# Nanobody edits against a TetR family regulator

The target was a bacterial regulatory protein of the TetR family, from Actinomycetes.

Target sequence: MPPQSAEPVPGPAPQRPRRADAQRNYDLLVAAARDVFHDHGVDAPLDDIARRAGVGNATMYRHFPTRRELIIAVYSGEVAELWARSQSLLAEDPPGDALFDWLHDFIAHVAAKRELALSITDDPAGRRSALFDRWHHSMRTAASALLTRAQNAGAVRADLNVSELLALANGIALTTTDAAQARRLVLLLRQGTDVPPESADSVR

Starting nanobody, numbered sequentially along the chain: QVQLQESGGGLVQAGGSLRLSCAASGNIFSLILMGWYRQAPGKEREFVAAIVRSGFISYADSVKGRFTISRDNAKNTVYLQMNSLKPEDTAVYYCASIFPEYWGQGTQVTVSS

Predicted complex (target, then binder):
Amino acid sequence: MPPQSAEPVPGPAPQRPRRADAQRNYDLLVAAARDVFHDHGVDAPLDDIARRAGVGNATMYRHFPTRRELIIAVYSGEVAELWARSQSLLAEDPPGDALFDWLHDFIAHVAAKRELALSITDDPAGRRSALFDRWHHSMRTAASALLTRAQNAGAVRADLNVSELLALANGIALTTTDAAQARRLVLLLRQGTDVPPESADSVR
Amino acid sequence: QVQLQESGGGLVQAGGSLRLSCAASGNIFSLILMGWYRQAPGKEREFVAAIVRSGFISYADSVKGRFTISRDNAKNTVYLQMNSLKPEDTAVYYCASIFPEYWGQGTQVTVSS
């Protein structure tokens, strides 16, 4: 083993830095908000979120002056998780399974987080529009990469575009509240995307 | 604006270990997802690992069980602990932020047999 990490060995353990406390409080608030919004809706009192996080009210309002900023932080984290999973799945075989595993996660996200997404529509500064465009772009990019890989492998018909796939997935998410029915609808969707044996090159 | 700087690369024998570090500077509250990618000569850059600020972690299948990503908020640093290294792990390793997108300059890891 070569002698060295480039990382220096730290000296005696210092007192916890004030930046680390602020970061920890921020993360505790977002985690508590995620749980509280899930269980009680996006209108749940912010003081309840601070209490659950174990963070003082003044500290909470310093990090999140408005409910909207806390909702944005929660939703951005959810989108980031879904994107991060797409990166792992892009390396998994078979490509068809990877695409539809991600689609299940996407559908669950849309179904569970619809209220959060809608609650940030009224930003007078226009931050929802720019943020929503970035989230939409990242989700389309993830879905497009997984779809293209599955199509190149012959697992999914070549004439399906990512907009059609996401429209179908959104439709499933918006119309079902039963996980078993959502799973059944995704199975039917997947069967409809198989490459037909007799007509594989009939669509142009 | 955020800048990312990797360190910790080097030469190691197969079966050995390295720990990569990525120090971030700038607005740390804007960094939602941090990760590692790698690029071997003549190959496309590929995903290695990601950590979301929520604590959610994702790994490429080829490194699961051998590599561990972690974050130290006090140092504003993301780590990649790489154990049981194989010659196939030889690559330039890049630290990245995705939301928003920033890339480091890369650090070379070479695993000899």

Nothing was measured: all structures and effects on binding were computed.

## Mutant 1: F29W and I32R

In the binder's CDR1, Phe29 packed against the target's Ala22, Gln23, Tyr26 and His63, and Ile32 against Ser76. Predicted binding after these edits deteriorated sharply. No reliable complex emerged; added bulk or the new charge could have been responsible.

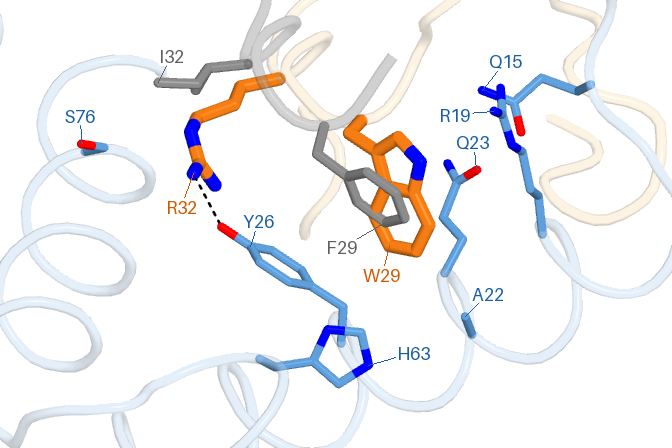
F29W and I32R near target Gln23, Tyr26, His63 and Ser76, with old side chains gray, new ones orange and target residues blue. Each close-up shows one of several predicted models, with close polar atoms joined by dashes; the description keeps to bonds found in a majority of the models.

## Mutant 2: F56T

Phe56 in CDR2 lay against the target's Glu81 and Ala84. Looking at F56T, the computed verdict was neutral. Thr56 hydrogen-bonded to Glu81 and the binder shifted, losing its Tyr37 bond to target Gln87. Gains and losses apparently balanced.

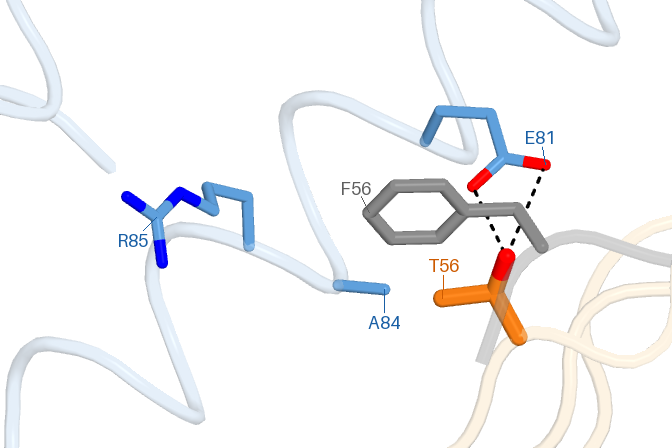
F56T beside target Glu81, Ala84 and Arg85.

## Mutant 3: R53M and Y59F

In CDR2, Arg53 packed against the target's Tyr26 and formed a salt bridge with Asp27, while Tyr59's backbone hydrogen-bonded to Ser88. The prediction for this pair was a major setback, with no dependable pose. Methionine cannot form that salt bridge, a plausible cause, though the edits were not separated.

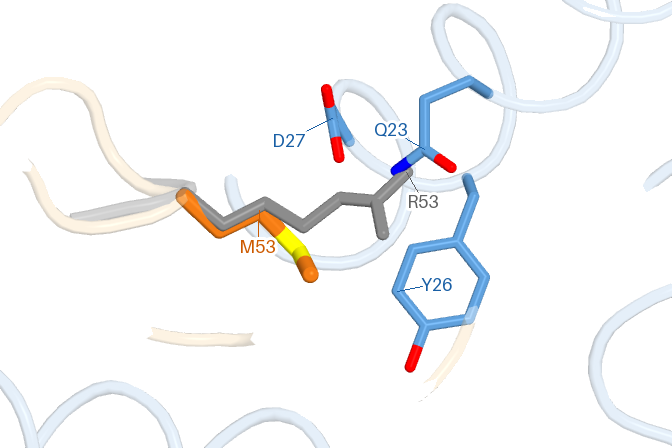
R53M beside target Gln23, Tyr26 and Asp27.

## Mutant 4: F99V

Phe99 in CDR3 rested on the target's Ala80, Trp83 and Ser138. Modelled binding after F99V deteriorated. The binder moved, and Val99 met target Trp135 instead. Valine was probably too short to cover the ring's patch.

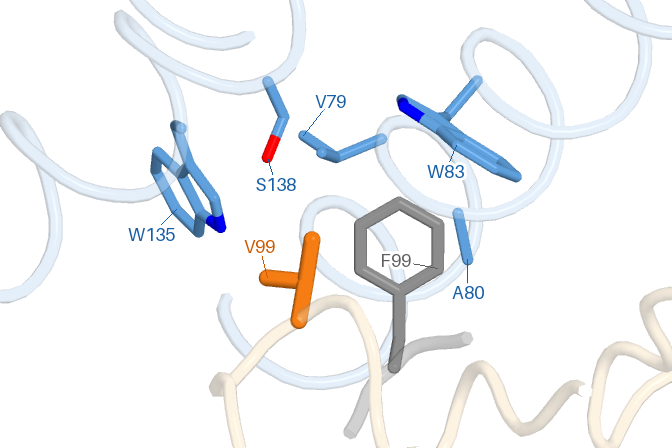
F99V among target Ala80, Trp83, Trp135 and Ser138.

## Mutant 5: Y59R and F99M

These edits replaced Tyr59, whose backbone bonded to the target's Ser88, and Phe99, which covered Ala80, Trp83 and Ser138. The predicted verdict was unfavorable. Arg59 only grazed Ser88, and Met99 retained just Ala80. Losing aromatic packing may have hurt again, although Arg59 could share the blame.

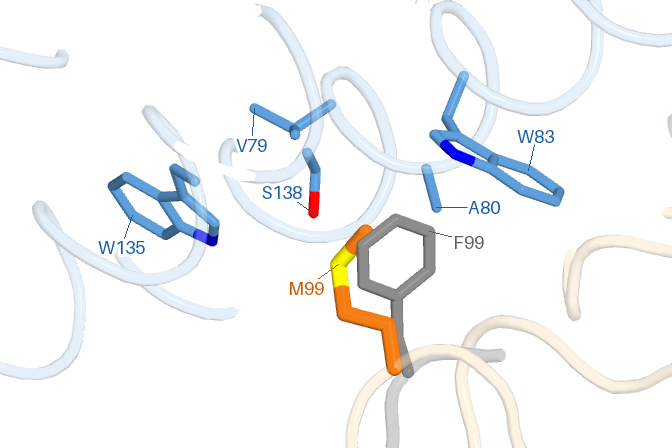
F99M near target Ala80, Trp83 and Ser138.

## Mutant 6: F29L and F56L

Leucines replaced the binder's Phe29, by target Gln23 and Tyr26, and Phe56, by Glu81 and Ala84. In summary, the prediction was a severe setback. The complex could not be modelled confidently, leaving the responsible edit unclear.

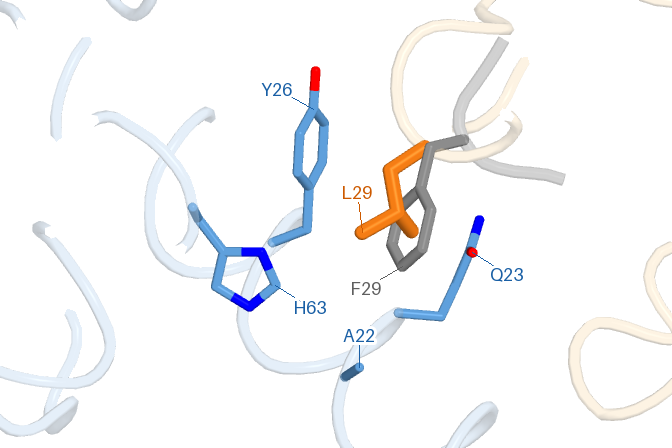
F29L near target Ala22, Gln23, Tyr26 and His63.

## Mutant 7: V52T

Val52 in CDR2 packed against the target's Ala80 and Glu81. Expected binding after V52T deteriorated greatly, and no trustworthy pose remained. Threonine is about the size of valine, so the likely problem was a hydroxyl in a spot suited to nonpolar packing.

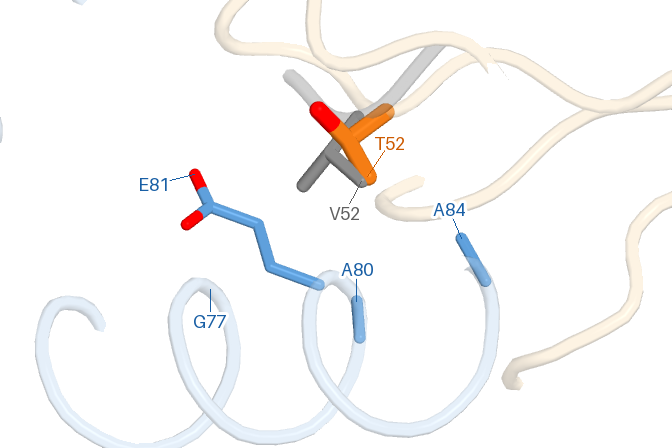
V52T beside target Gly77, Ala80, Glu81 and Ala84.

## Mutant 8: L33F and F56N

Leu33 in CDR1 sat against the target's Ala80, Trp83 and Ala84, and Phe56 against Glu81 and Ala84. Looking at the pair, the computed verdict was strongly unfavorable. No convincing complex formed. A ring at 33 may have crowded the helix, but Asn56 could also have contributed.

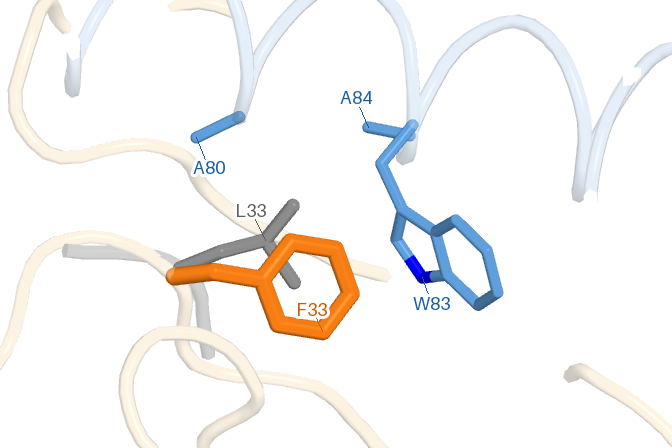
L33F against target Ala80, Trp83 and Ala84.

## Mutant 9: I32G

The binder's Ile32 touched the target's Ser76. The summary for I32G was a large predicted setback, without a reliable pose. Glycine removes the side chain and frees the backbone, so both packing and the shape of CDR1 may have suffered.

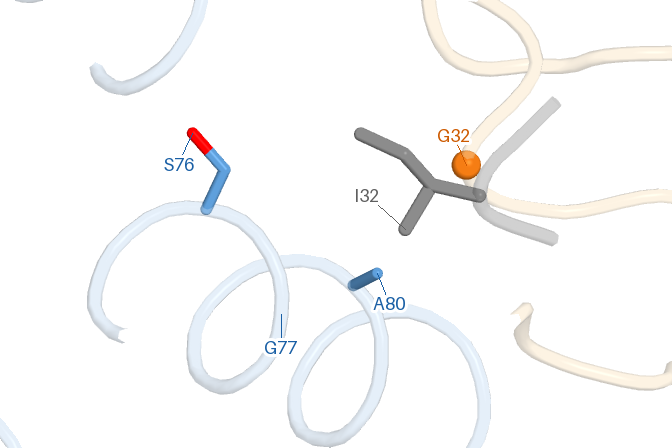
I32G near target Ser76, Gly77 and Ala80.

## Mutant 10: Y59A

The binder's Tyr59 reached target Ser88 through its backbone. Predicted binding after Y59A remained comparable. Ala59 hardly met Ser88, but the binder's Ser58 picked up a hydrogen bond to it. The tyrosine ring seemed dispensable.

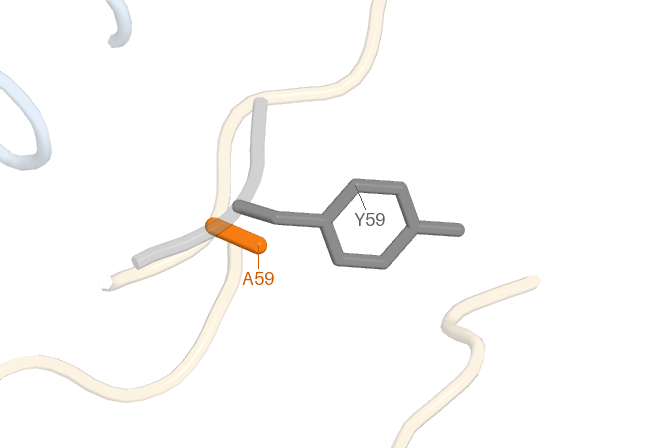
Y59A, with no target residue close enough to be drawn.

## Mutant 11: F29L and R53Y

The binder's Phe29 and Arg53 both touched the target's Tyr26, and Arg53 also paired with Asp27. The modelled verdict on these edits was very unfavorable, with no credible pose. As in mutant 3, the charge at 53 was gone, although a second edit again clouded the cause.

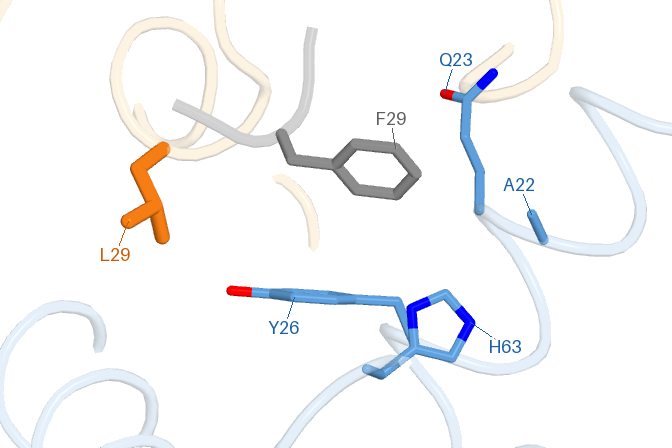
F29L laid onto the earlier design's pose, near target Ala22, Gln23, Tyr26 and His63.

## Mutant 12: F29L

The binder's Phe29, against target Ala22, Gln23, Tyr26 and His63, was now changed alone. The prediction for F29L was an improvement, making this the best design so far. Leu29 packed on Gln23, and framework Asn73 lost its bond to target Asp27. These reduced contacts did not explain the gain. The result did suggest that mutants 6 and 11 suffered from F56L and R53Y, alone or in combination with Leu29.

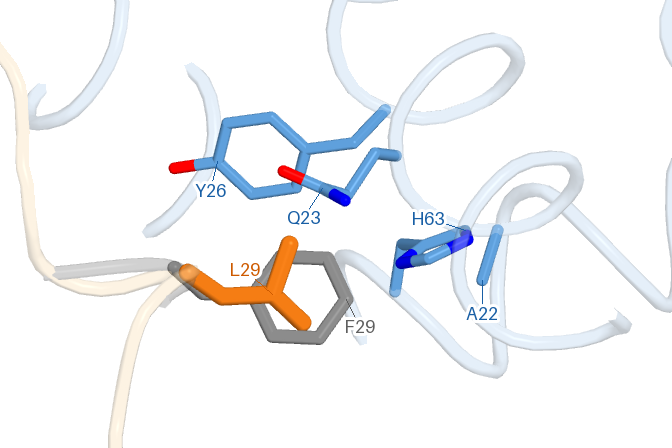
F29L beside target Ala22, Gln23, Tyr26 and His63.

## Mutant 13: F99V

In the Leu29 design, Phe99 covered the target's Val79, Ala80, Trp83 and Ser138. Computed binding after F99V deteriorated steeply. This time no pose was dependable, further evidence that this largely hydrophobic patch needed a broad side chain.

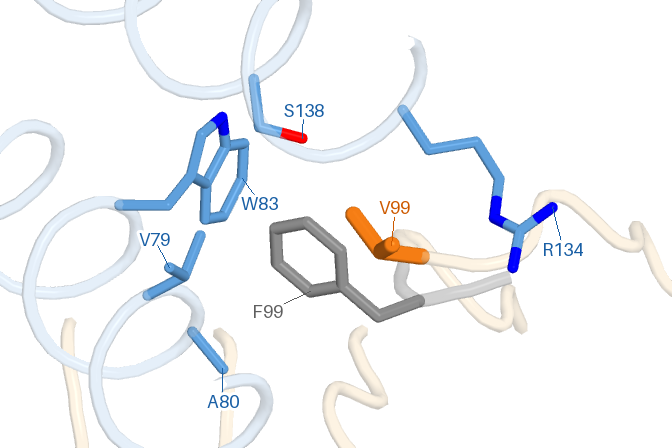
F99V near target Val79, Ala80, Trp83 and Ser138.

## Mutant 14: F56T and S58A

In CDR2, Phe56 packed on the target's Glu81 and Ala84, and Ser58 hydrogen-bonded to the Ala84 backbone. Looking at this pair, the predicted verdict was favorable, and both edits joined F29L in the best design so far. Thr56 hydrogen-bonded to Glu81, while Ala58 packed against Ala84 and Gln87. Framework Phe47 gained contact with target Trp83, though Tyr37 lost its Gln87 bond. Smaller side chains may have let the binder reseat on this helix. F56T had been neutral in the starting design, but S58A was never tried alone.

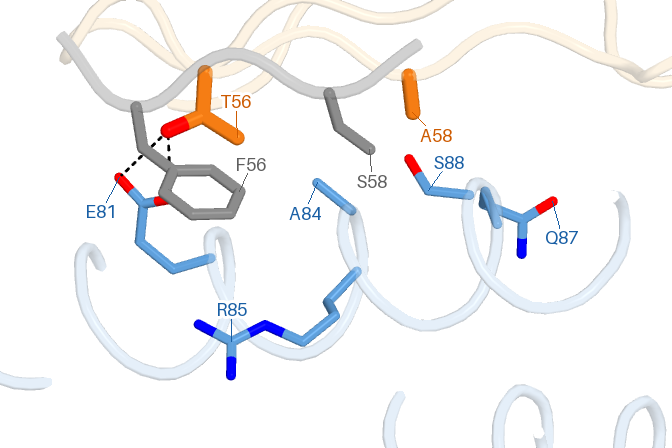
F56T and S58A along target Glu81, Ala84, Gln87 and Ser88.

## Mutant 15: P100S and E101G

Neither Pro100 nor Glu101 in CDR3 had a lasting target contact. The summary for these edits was a predicted improvement, and both were carried into the best design so far. Ser100 merely brushed target Arg134, and Gly101 made no stable contact. Elsewhere, the binder's Ile28 took over from Leu29 against target Gln23 and Tyr26, and Arg53 hydrogen-bonded to Gln23. The benefit was probably indirect, perhaps through a more flexible CDR3.

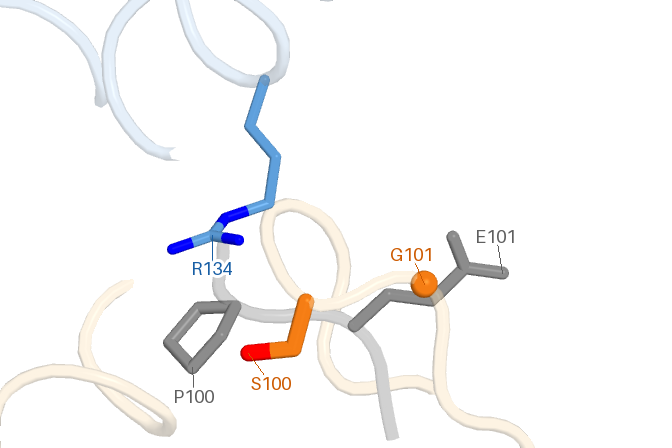
P100S and E101G near target Arg134.

## Mutant 16: R53Y and I57L

In CDR2, Arg53 bonded to the target's Gln23 and formed the Asp27 salt bridge, while Ile57 scarcely reached Ser88. Expected binding after these edits deteriorated. Tyr53 packed on Tyr26 and made a backbone hydrogen bond with Gln23; Leu57 stayed peripheral. The missing salt bridge was the likelier cause, consistent with mutants 3 and 11.

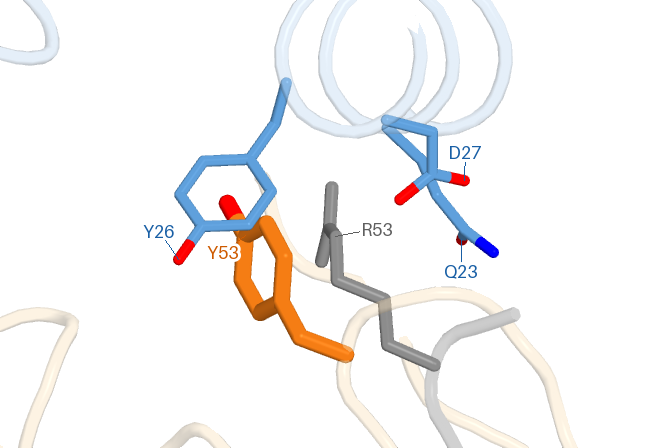
R53Y beside target Gln23, Tyr26 and Asp27.

## Mutant 17: I32M and S100N

The binder's Ile32 packed on target Ser76, and Ser100 lightly touched Arg134. The computed verdict on this pair was neutral, and neither edit was kept. Met32 reached both Ser76 and Gly77, while Asn100 remained marginal. Another sizeable nonpolar residue apparently sufficed at 32.

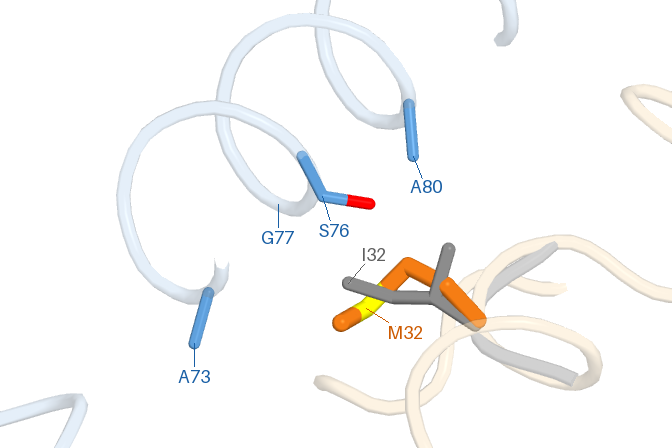
I32M near target Ala73, Ser76, Gly77 and Ala80.

## The final design and what the target favors

Mutant 15 was the overall best, carrying F29L, F56T, S58A, P100S and E101G. Its modelled interface was confident, and it was predicted to bind far better than the start.

Final sequence: QVQLQESGGGLVQAGGSLRLSCAASGNILSLILMGWYRQAPGKEREFVAAIVRSGTIAYADSVKGRFTISRDNAKNTVYLQMNSLKPEDTAVYYCASIFSGYWGQGTQVTVSS

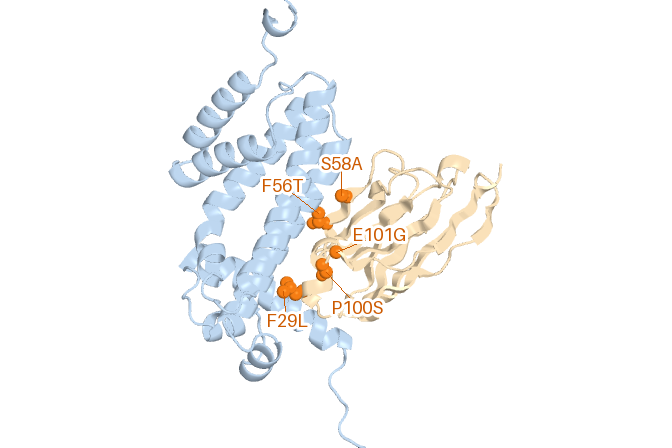
The final complex, with the target pale blue, the binder pale orange and side chains that differ from the start as orange spheres.

The predictions favored nonpolar coverage of the target helix running from Ser76 to Gln87. The binder's Leu33, Phe47, Ile98 and Phe99 gathered around Trp83, Val52 covered Ala80, and Ile32 met Ser76. Position 99 did best with its aromatic ring, 52 with valine, and 32 with isoleucine or methionine.

Beside that patch, the models favored hydroxyls at binder positions 54 and 56 for target Glu81, with alanine at 58 accompanying Thr56. At the target's N-terminal helix, they favored Arg53 for Asp27 and Gln23, with Ile28 packing on Gln23 and Tyr26. Leucine was preferred to phenylalanine at 29, finally resting on target Ile72. Ser100 and Gly101 helped as a pair despite little direct contact.

The predictions argued against shrinking Phe99, stripping the side chain from 32 or making 52 polar. Removing the charge at 53 also looked costly, though it was only tried alongside other edits.